# Shaping a nanobody against a 4Fe-4S ferredoxin-type domain-containing protein

A lone phenylalanine stands out in the site we are aiming at, a patch of helix and loop rich in acidic residues. Our target is a 4Fe-4S ferredoxin-type domain-containing protein from Myxococcia, and our binder is a nanobody.

Target sequence: MNKLARMFKLGLAYTVALFTAFASLPACDDLEAAYDCNQICNRYQECLDDDYDTSACASRCRDDAENDNFADQAEDCQACIDDRSCVDATFGCAAECAAIVP

Starting nanobody: DVQLVESGGGLVQPGGSLRLSCAYSGSGIKLLKVDWYRQAPGKERELVAGIENFGSGKADSTNYADSVKGRFTISRDSAKNTVYLQMNSLKPEDTAVYYCNALLRVRLVVENYWGQGTQVTVSS

In silico complex, binder last:
């Protein structure tokens, strides 16, 4: 009796834990913005400034991307810099990226 | 202040090899691109090879003049702030002054910088 009741309680605890984990997952839009922000901030450091604080950049970018217009700008910036050399991204994507990096 | 220093030139016999170096100095400098040019007496300066920083964990992008493909290799060592031109199977027509031109970002300004040149002479 007690062992069987413990097994049922463990099973319920597993389902509650799974539900809580799913509820804690970010939305797809939040994951896309975080990806875009990380890519932009890291690319700036790689191409233009070894000492650039990418963590502060990414955190600021994710916070600003709660605004849909800013999130669209970040998506456009990331799409512009993707698969381009540092030269091509620096000169070709300045307008798209001006709100996110210097 | 930014300096480019070419080195590694000299006199070599046909079929020989040389490695040229283009070193740039300074912290806070980012290399965007390096081109090697050469100029023989009475000739215009011509592009030999180029390398540019691609980023995103990808290999650098390289390009070569047709006359040097398969014989010359451009490479970069970012830890040493140096770009190399490995020149193999040298021919008398490779005789020239070789110049590096670097596109560098210094403090928010992106500009080209030229070295003073290094002489390469391929002769018996």
């Amino acid at each position: 009796m007690n062992k069987l009741a413990r097994m049922f309680k463990l099973g319920l605890a597993y389902t509650v834990a799974l539900f809580t984990a799913f509820a804690s997952l970010p939305a797809c839009d939040d994951l896309e913005a975080a990806y875009d922000c990380n890519q932009i901030c890291n690319r700036y450091q790689e191409c233009l400034d070894d000492d650039y604080d990418t963590s502060a950049c990414a955190s600021r970018c994710r916070d600003d991307a709660e605004n849909d217009n800013f999130a669209d700008q970040a998506e456009d910036c990331q799409a512009c810099i993707d698969d381009r050399s540092c030269v091509d991204a620096t000169f070709g994507c300045a307008a798209e990226c001006a709100a996110i990096v210097p | 202040d930014v300096q480019l220093v070419e080195s590694g030139g000299g006199l070599v016999q046909p079929g020989g090899s040389l490695r040229l170096s283009c070193a740039y100095s300074g912290s806070g400098i980012k290399l965007l691109k390096v081109d090697w040019y050469r100029q023989a007496p009475g000739k215009e300066r011509e592009l030999v090879a180029g390398i540019e920083n691609f980023g995103s964990g990808k290999a650098d992008s390289t390009n070569y003049a047709d006359s040097v493909k398969g014989r010359f290799t451009i490479s970069r060592d970012s830890a040493k702030n140096t770009v190399y031109l490995q020149m193999n199977s040298l021919k008398p027509e490779d005789t020239a002054v070789y110049y590096c031109n670097a596109l560098l970002r210094v403090r928010l300004v992106v500009e080209n910088y030229w070295g003073q040149g290094t002489q390469v002479t391929v002769s018996s």

All structures and binding effects here come from prediction, not from laboratory measurement. Residues are numbered sequentially along each chain, without an antibody numbering scheme. Mutations are always in the binder, and each trial is compared with the template, the best design so far.

At the outset, binder CDR1 meets the target around Glu46 to Asp50, CDR2 lies along target Asp83 to Cys86, and CDR3 reaches target Leu48, Val87 and that phenylalanine, Phe91.

## Trial 1

Frankly, are p.Lys30Leu, p.Glu52Ser and p.Asn53His bad news for binding?

Result: Yes, predicted binding suffers, and the variant cannot be placed reliably. In the template, CDR1's Lys30 forms a salt bridge with target Asp50, while CDR2's Glu52 and Asn53 hydrogen-bond to target Ser85 and the Cys86 backbone. Leucine cannot supply that charge, which may contribute.

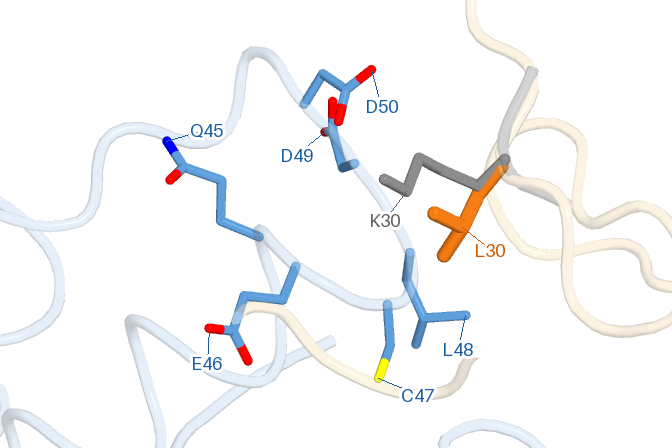
The p.Lys30Leu mutation, laid onto the template's pose near target Glu46 to Asp50, with the old side chain gray, the new one orange and target residues blue. Throughout, dashed lines are the polar contacts of just the one model drawn; the text counts only contacts that most of the models share.

## Trial 2

Where do p.Phe54Leu, p.Arg105Val and p.Leu108Phe belong: stronger binder, weaker binder or no change?

Result: Weaker binder, by prediction. The template's Phe54 rests against target Asp83 to Ser85, its Arg105 hydrogen-bonds to target Tyr44 and the Leu48 backbone, and its Leu108 grazes that tyrosine. The variant's pose is too uncertain to show what replaces these contacts.

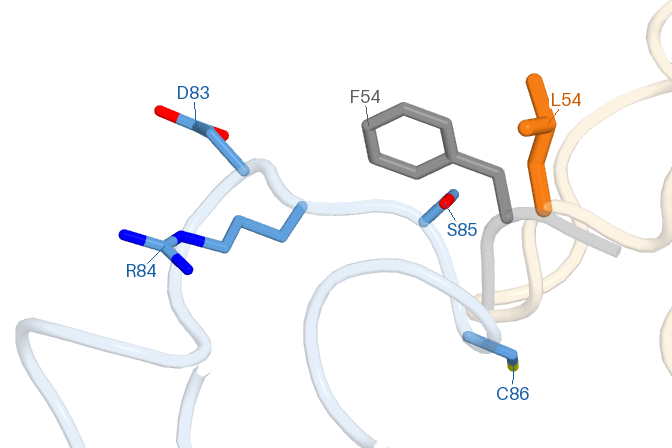
The p.Phe54Leu mutation beside target Asp83 to Cys86.

## Trial 3

Would p.Lys33Ala, p.Phe54Tyr and p.Gly55Trp leave the nanobody binding any differently?

Result: Yes, it is predicted to bind far more strongly, and this becomes the template. Binder Gly55 only brushed the target. Trp55 lies against target Gln39, Arg43, Glu46, Cys47, Ile81 and Cys86, and hydrogen-bonds to the Arg84 backbone.

Filling that space with a broad ring plausibly outweighs the hydrogen bonds that binder positions 54 and 56 lose to target Arg43, though the mutations are not tested separately. Binder Tyr54 stays against target Arg84 and Ser85, and binder position 33 remains peripheral.

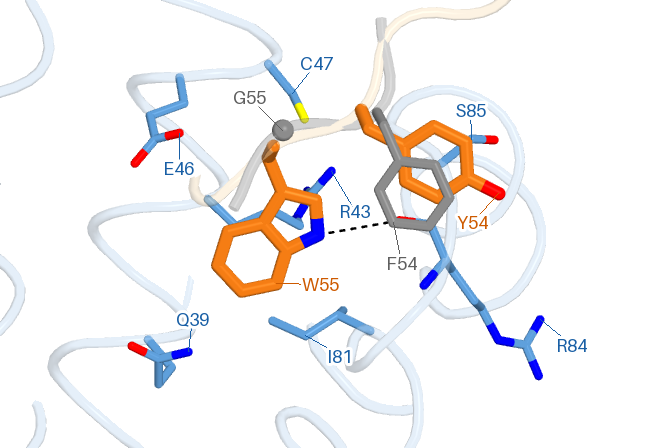
The p.Gly55Trp and p.Phe54Tyr mutations among target Arg43, Glu46, Ile81 and Arg84.

## Trial 4

Do p.Val34Ala and p.Val110Ile raise binding?

Result: They do, by a large predicted margin, and both carry forward. Binder position 34 has no lasting target contact either way. In CDR3, Ile110 meets target Phe91 as valine did, and binder Leu32 now reaches target Val87. A snugger hydrophobic fit is possible, but these modest changes hardly explain so large a gain.

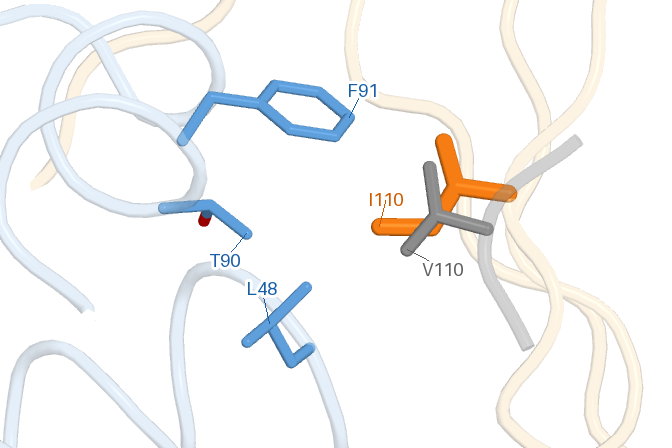
The p.Val110Ile mutation near target Leu48, Thr90 and Phe91.

## Trial 5

Does the variant with p.Lys30Tyr, p.Trp55Met and p.Ile110Leu show enhanced affinity?

Result: No, predicted affinity is greatly diminished, and no trustworthy pose emerges. The binder gives up the charge facing target Asp50, the ring beside target Ile81 and the isoleucine against target Phe91. Any of these could matter.

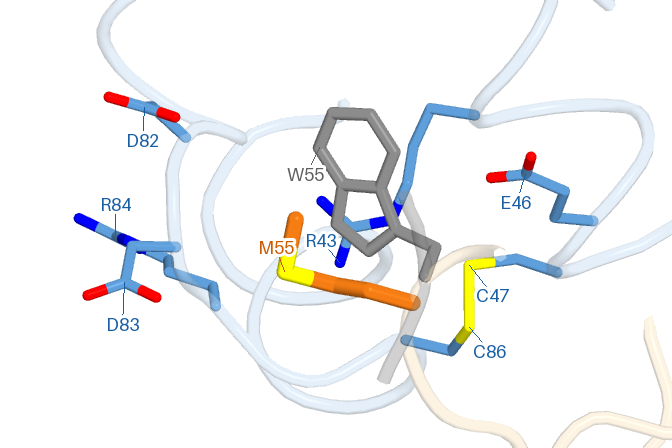
The p.Trp55Met mutation near target Arg43, Glu46 and Cys86.

## Trial 6

Do p.Asn53Val, p.Tyr54Phe and p.Trp55Gly bring about stronger binding?

Result: No, modelled binding weakens sharply. Binder Val53 keeps the backbone hydrogen bond to target Cys86, and Phe54 regains one to target Arg43. Gly55, however, only skims target Glu46, and binder Leu32 and Leu103 lose target Val87. The missing tryptophan is the likeliest cause.

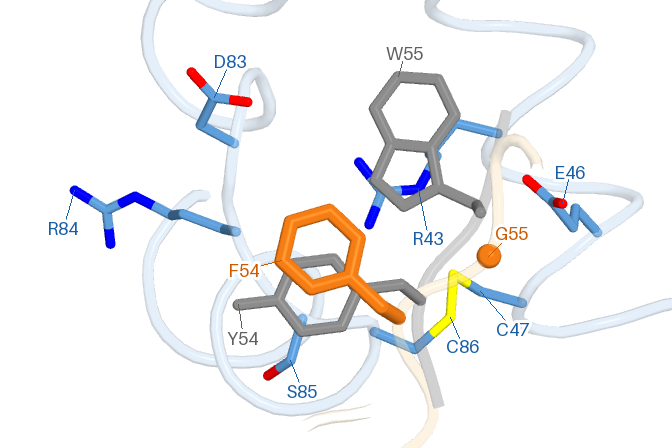
The p.Trp55Gly and p.Tyr54Phe mutations near target Arg43, Glu46 and Asp83 to Cys86.

## Trial 7

Are p.Tyr54Gly, p.Ser56His and p.Leu103Lys bad news for binding?

Result: Yes, predicted binding suffers badly. Binder Gly54 loses the ring's contact with target Arg84 and Ser85, while His56 keeps the backbone bond to target Glu46. Binder Lys103 still meets target Val87, but brings a charge to a nonpolar partner. Both the lost ring and the added charge may cost something.

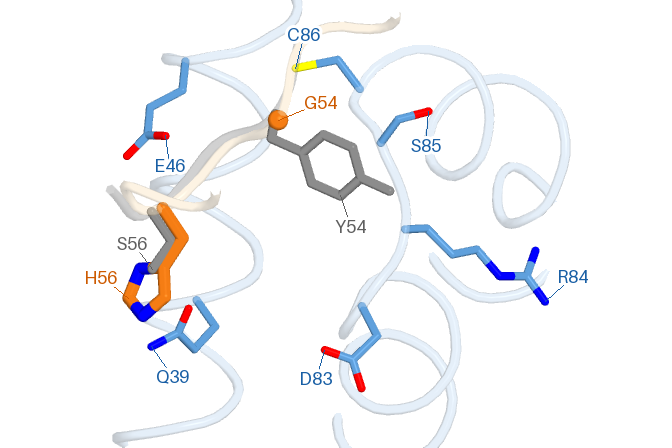
The p.Tyr54Gly and p.Ser56His mutations near target Glu46, Arg84 and Ser85.

## Trial 8

Which bin takes p.Leu32Met with p.Ile110Leu: stronger, weaker or unchanged?

Result: Weaker, and greatly so in the prediction. Binder position 32 shifts from target Leu48 and Val87 to Cys47 and Cys86, and binder Lys30 loses its close fit against target Cys47, Leu48 and Asp50. Binder Leu110 still touches target Phe91. A new salt bridge from binder Arg105 to target Asp50 brings no rescue, suggesting that shape matters even among similar hydrophobic residues.

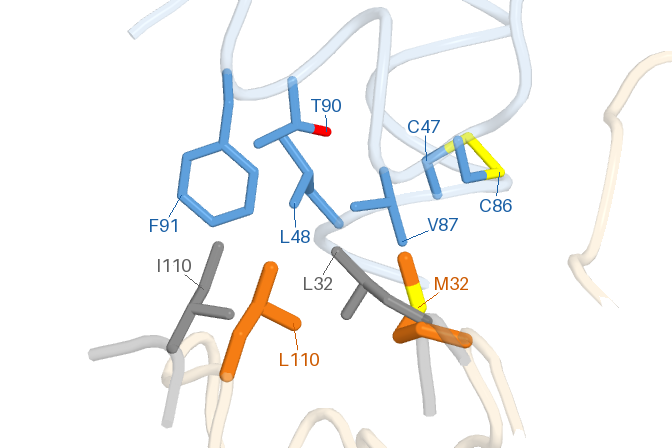
The p.Leu32Met and p.Ile110Leu mutations near target Cys47, Leu48, Val87 and Phe91.

## Trial 9

Would p.Ala33Met, p.Ser56Phe and p.Ile110Pro change how well the nanobody binds?

Result: Yes, it is expected to bind far more weakly, with no dependable pose. Larger side chains replace binder Ala33, near target Val87, and Ser56, whose backbone bonds to target Glu46. Proline might also distort CDR3 where it meets target Phe91, but the cause remains open.

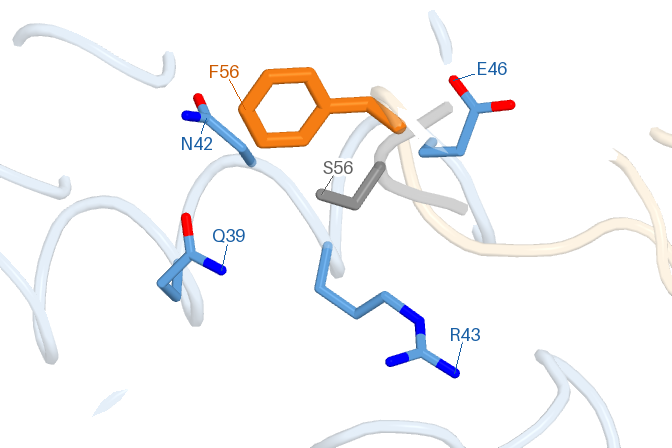
The p.Ser56Phe mutation near target Gln39, Arg43 and Glu46.

## Trial 10

Do p.Asn53Val, p.Gly57Asn and p.Arg105Val raise binding?

Result: They do in the prediction, giving a new template. Binder Val53 preserves the backbone bond to target Cys86, which needs no polar side chain, and Asn57 makes no lasting contact. Binder Val105 gives up arginine's hydrogen bonds but stays against target Leu48, a natural nonpolar partner. Binder Leu108 gains target Asp49, while Leu32 loses target Val87.

The contacts do not clearly explain the gain. Notice that both valines appeared in earlier losing variants: a failed combination need not condemn each member.

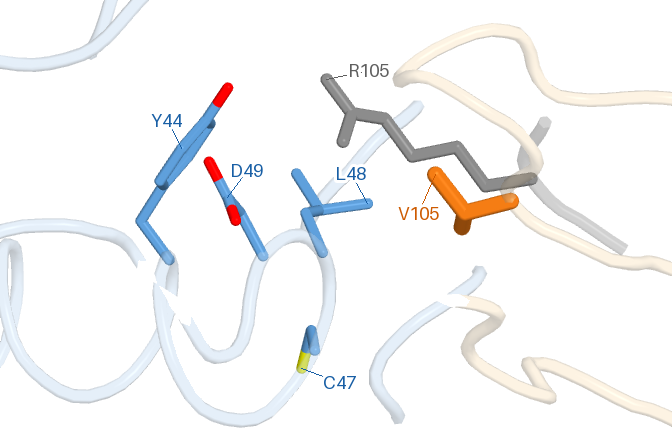
The p.Arg105Val mutation beside target Tyr44, Leu48 and Asp49.

## Trial 11

Is affinity enhanced by p.Ala33Phe, p.Val53Phe and p.Lys58Tyr?

Result: No, computed affinity is diminished. Binder Phe33 finds no steady partner, Phe53 keeps the backbone bond to target Cys86, and Leu32 loses target Leu48. Binder Tyr58 trades the salt bridge with target Asp83 for a neutral contact there and a hydrogen bond to Asp82, perhaps a poor exchange on an acidic loop.

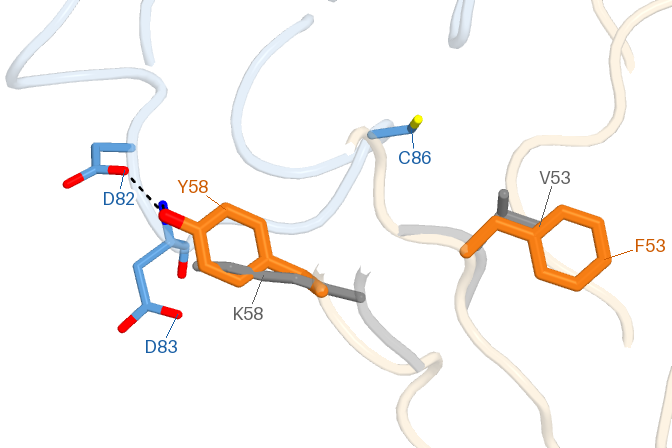
The p.Lys58Tyr and p.Val53Phe mutations near target Asp82, Asp83 and Cys86.

## Trial 12

Does stronger binding follow from p.Lys30Arg, p.Leu32Glu and p.Tyr54Gln?

Result: No, predicted binding weakens greatly, and the pose is unreliable. Arginine preserves the charge at binder position 30. Glutamate, though, replaces a leucine that lay against target Cys47 and Leu48, and glutamine removes the ring beside target Arg84. An acid in that nonpolar spot is a reasonable suspect.

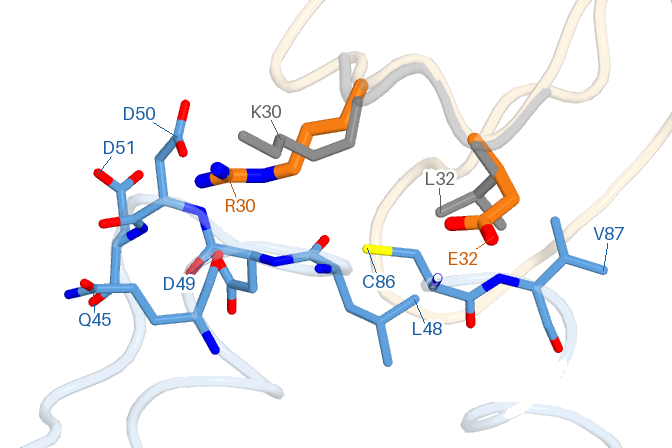
The p.Lys30Arg and p.Leu32Glu mutations, laid onto the template's pose near target Leu48, Asp50 and Val87.

## Trial 13

Honestly, are p.Lys58Asn and p.Ile110Trp bad news for binding?

Result: Yes, modelled binding suffers. Binder Asn58 only grazes target Asp83, so the salt bridge is gone. Binder Trp110 touches target Thr90 as well as Phe91, but either the wider contact fails to compensate or the ring itself fits poorly.

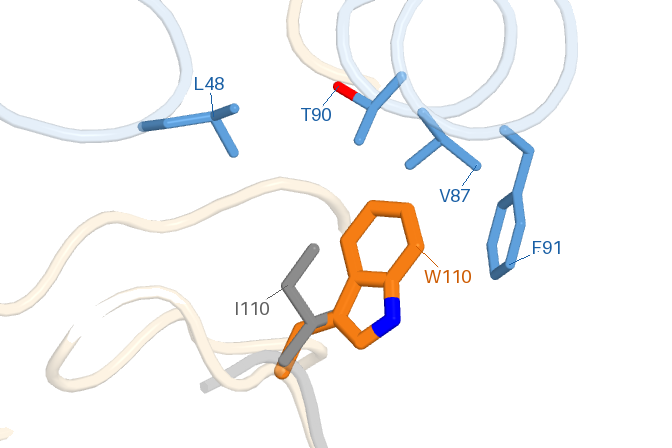
The p.Ile110Trp mutation near target Val87, Thr90 and Phe91.

## Trial 14

How should we sort p.Leu32Phe, p.Tyr54Thr and p.Trp55Tyr: stronger, weaker or no change?

Result: Weaker, as predicted for the three together. Binder Phe32 extends its reach to target Cys86, Val87 and Thr90, but Thr54 loses target Arg84. Binder Tyr55 occupies much of the tryptophan's space, losing target Gln39 and moving its hydrogen bond to the Ile81 backbone. The smaller CDR2 side chains may fill this surface less well.

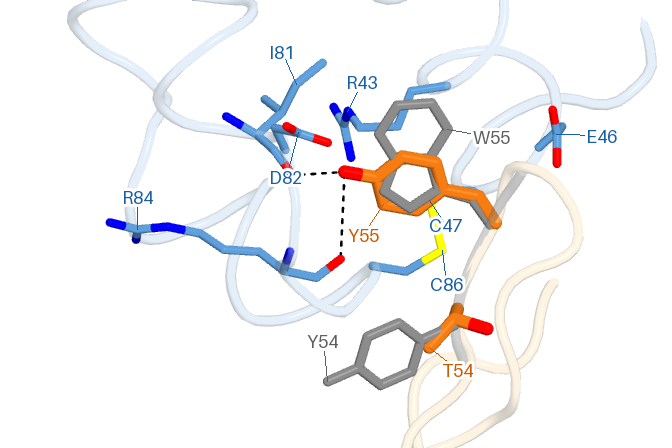
The p.Trp55Tyr and p.Tyr54Thr mutations near target Arg43, Ile81, Arg84 and Cys86.

## Trial 15

Would p.Lys30His, p.Leu32Gly and p.Leu108Tyr make any difference to binding?

Result: Yes, it is predicted to be much weaker. Binder His30 hydrogen-bonds to target Asp50 but loses the salt bridge and the bond to the Glu46 backbone. Binder Gly32 leaves target Cys47 and Leu48. These CDR1 losses probably outweigh the hydrogen bond that binder Tyr108 gains to target Asp49.

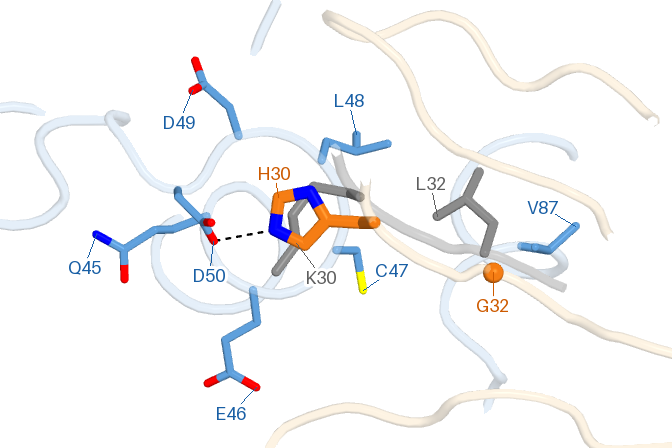
The p.Lys30His and p.Leu32Gly mutations near target Glu46 to Asp50 and Val87.

## Trial 16

Do p.Lys30Phe, p.Tyr54Asp and p.Lys58Leu raise binding?

Result: They don't; they lower it greatly in the prediction, leaving the pose in doubt. The lysines that paired with target Asp50 and Asp83 are gone, and an acid replaces the ring beside target Arg84 and Ser85. A more negative binder plausibly suits this acidic site poorly.

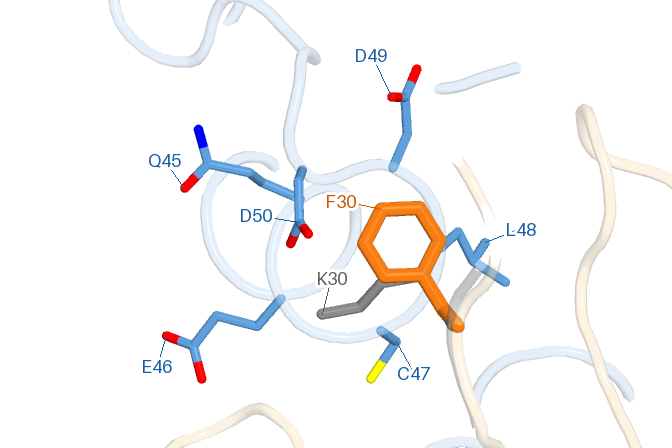
The p.Lys30Phe mutation, laid onto the template's pose near target Glu46 to Asp50.

## Trial 17

Does the variant with p.Lys58Arg and p.Leu108Thr show enhanced affinity?

Result: No, predicted affinity is comparable, and the template stays. Binder Arg58 keeps the salt bridge with target Asp83, and Thr108 meets target Asp49 as leucine did. Either positive side chain seems to serve at position 58.

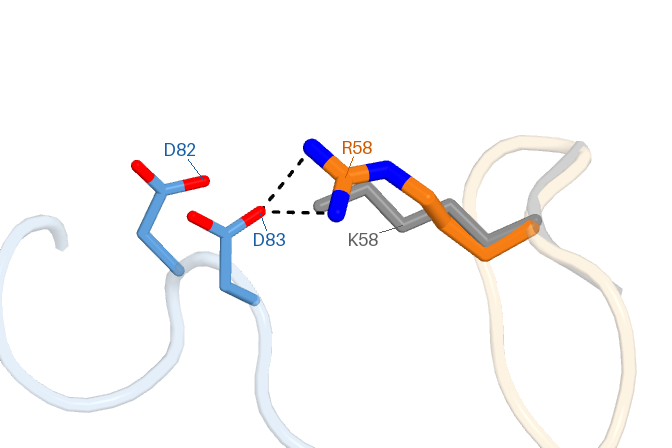
The p.Lys58Arg mutation beside target Asp82 and Asp83.

## Trial 18

Do p.Trp55Gly and p.Ser56Ala bring about stronger binding?

Result: No, computed binding weakens sharply. Binder Ala56 keeps the backbone bond to target Glu46 and adds contact with Arg43, while binder Tyr54 gains hydrogen bonds to target Arg43 and Asp83. Yet Gly55 leaves the space between target Gln39 and Ile81 unfilled. As in trial 6, the lost tryptophan is the likely explanation.

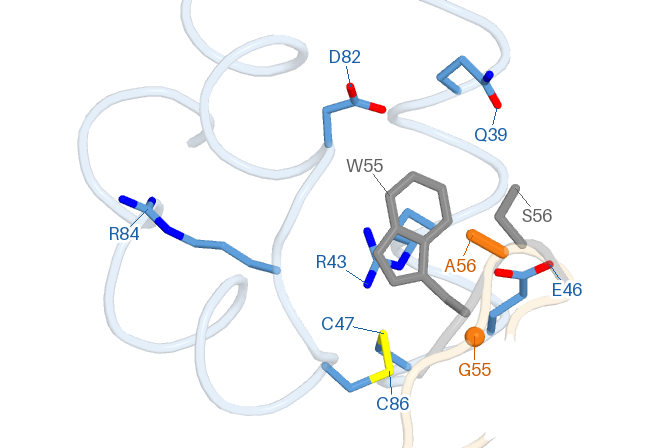
The p.Trp55Gly and p.Ser56Ala mutations near target Gln39, Arg43, Glu46 and Cys86.

## Trial 19

Are p.Tyr54Phe and p.Leu103Tyr bad news for binding?

Result: No, the prediction is neutral, and the template stays. Binder Phe54 meets target Arg84 and Ser85 as tyrosine did, so the hydroxyl looks dispensable. Binder Tyr103 keeps target Val87 and adds Phe91, while binder Lys30 and Leu32 slip off target Leu48. Gains and losses may cancel.

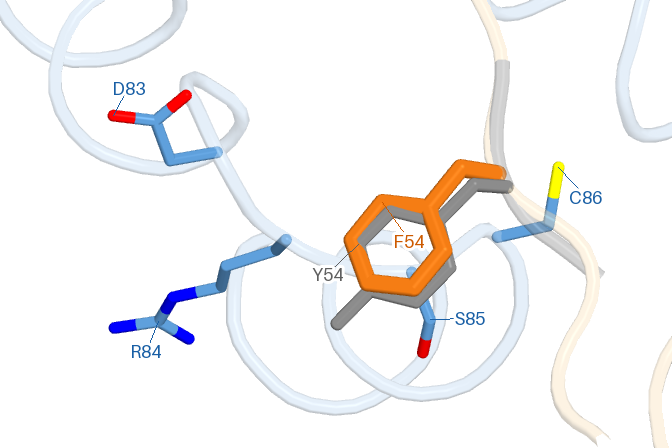
The p.Tyr54Phe mutation beside target Asp83 to Cys86.

## What does this target want?

The best design comes from trial 10 and combines the mutations of trials 3, 4 and 10. It is predicted to bind far better than the start, with a confidently modelled interface.

Final nanobody: DVQLVESGGGLVQPGGSLRLSCAYSGSGIKLLAADWYRQAPGKERELVAGIEVYWSNKADSTNYADSVKGRFTISRDSAKNTVYLQMNSLKPEDTAVYYCNALLVVRLVIENYWGQGTQVTVSS

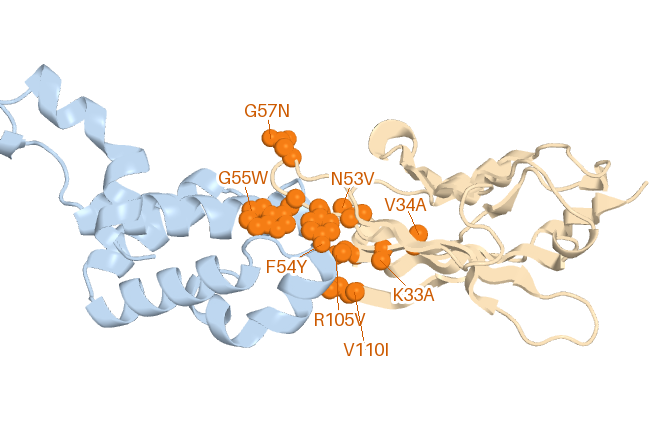
The final complex, with the target pale blue, the binder pale orange and side chains that differ from the start shown as orange spheres.

Since mutations always come in groups, each preference is an inference. In CDR2, the predictions favor tryptophan at binder position 55, spanning target Gln39, Arg43, Glu46, Cys47, Ile81 and Cys86. They also favor an aromatic ring at binder position 54, against target Arg84 and Ser85, and lysine or arginine at 58, facing target Asp83. Binder positions 53 and 56 hold target Cys86 and Glu46 through backbone bonds.

In CDR1, they favor Lys30 opposite target Asp50 and Leu32 against target Cys47 and Leu48. In CDR3, they favor Ile110 against target Phe91, and accept Val105 against target Leu48 and leucine or tyrosine at binder position 103 against target Val87.

The predictions argue against shrinking binder Trp55, removing the positive charges at 30 and 58, or placing charges at the nonpolar contacts of 32 and 103. Extra hydrogen bonds do not appear to repay those losses.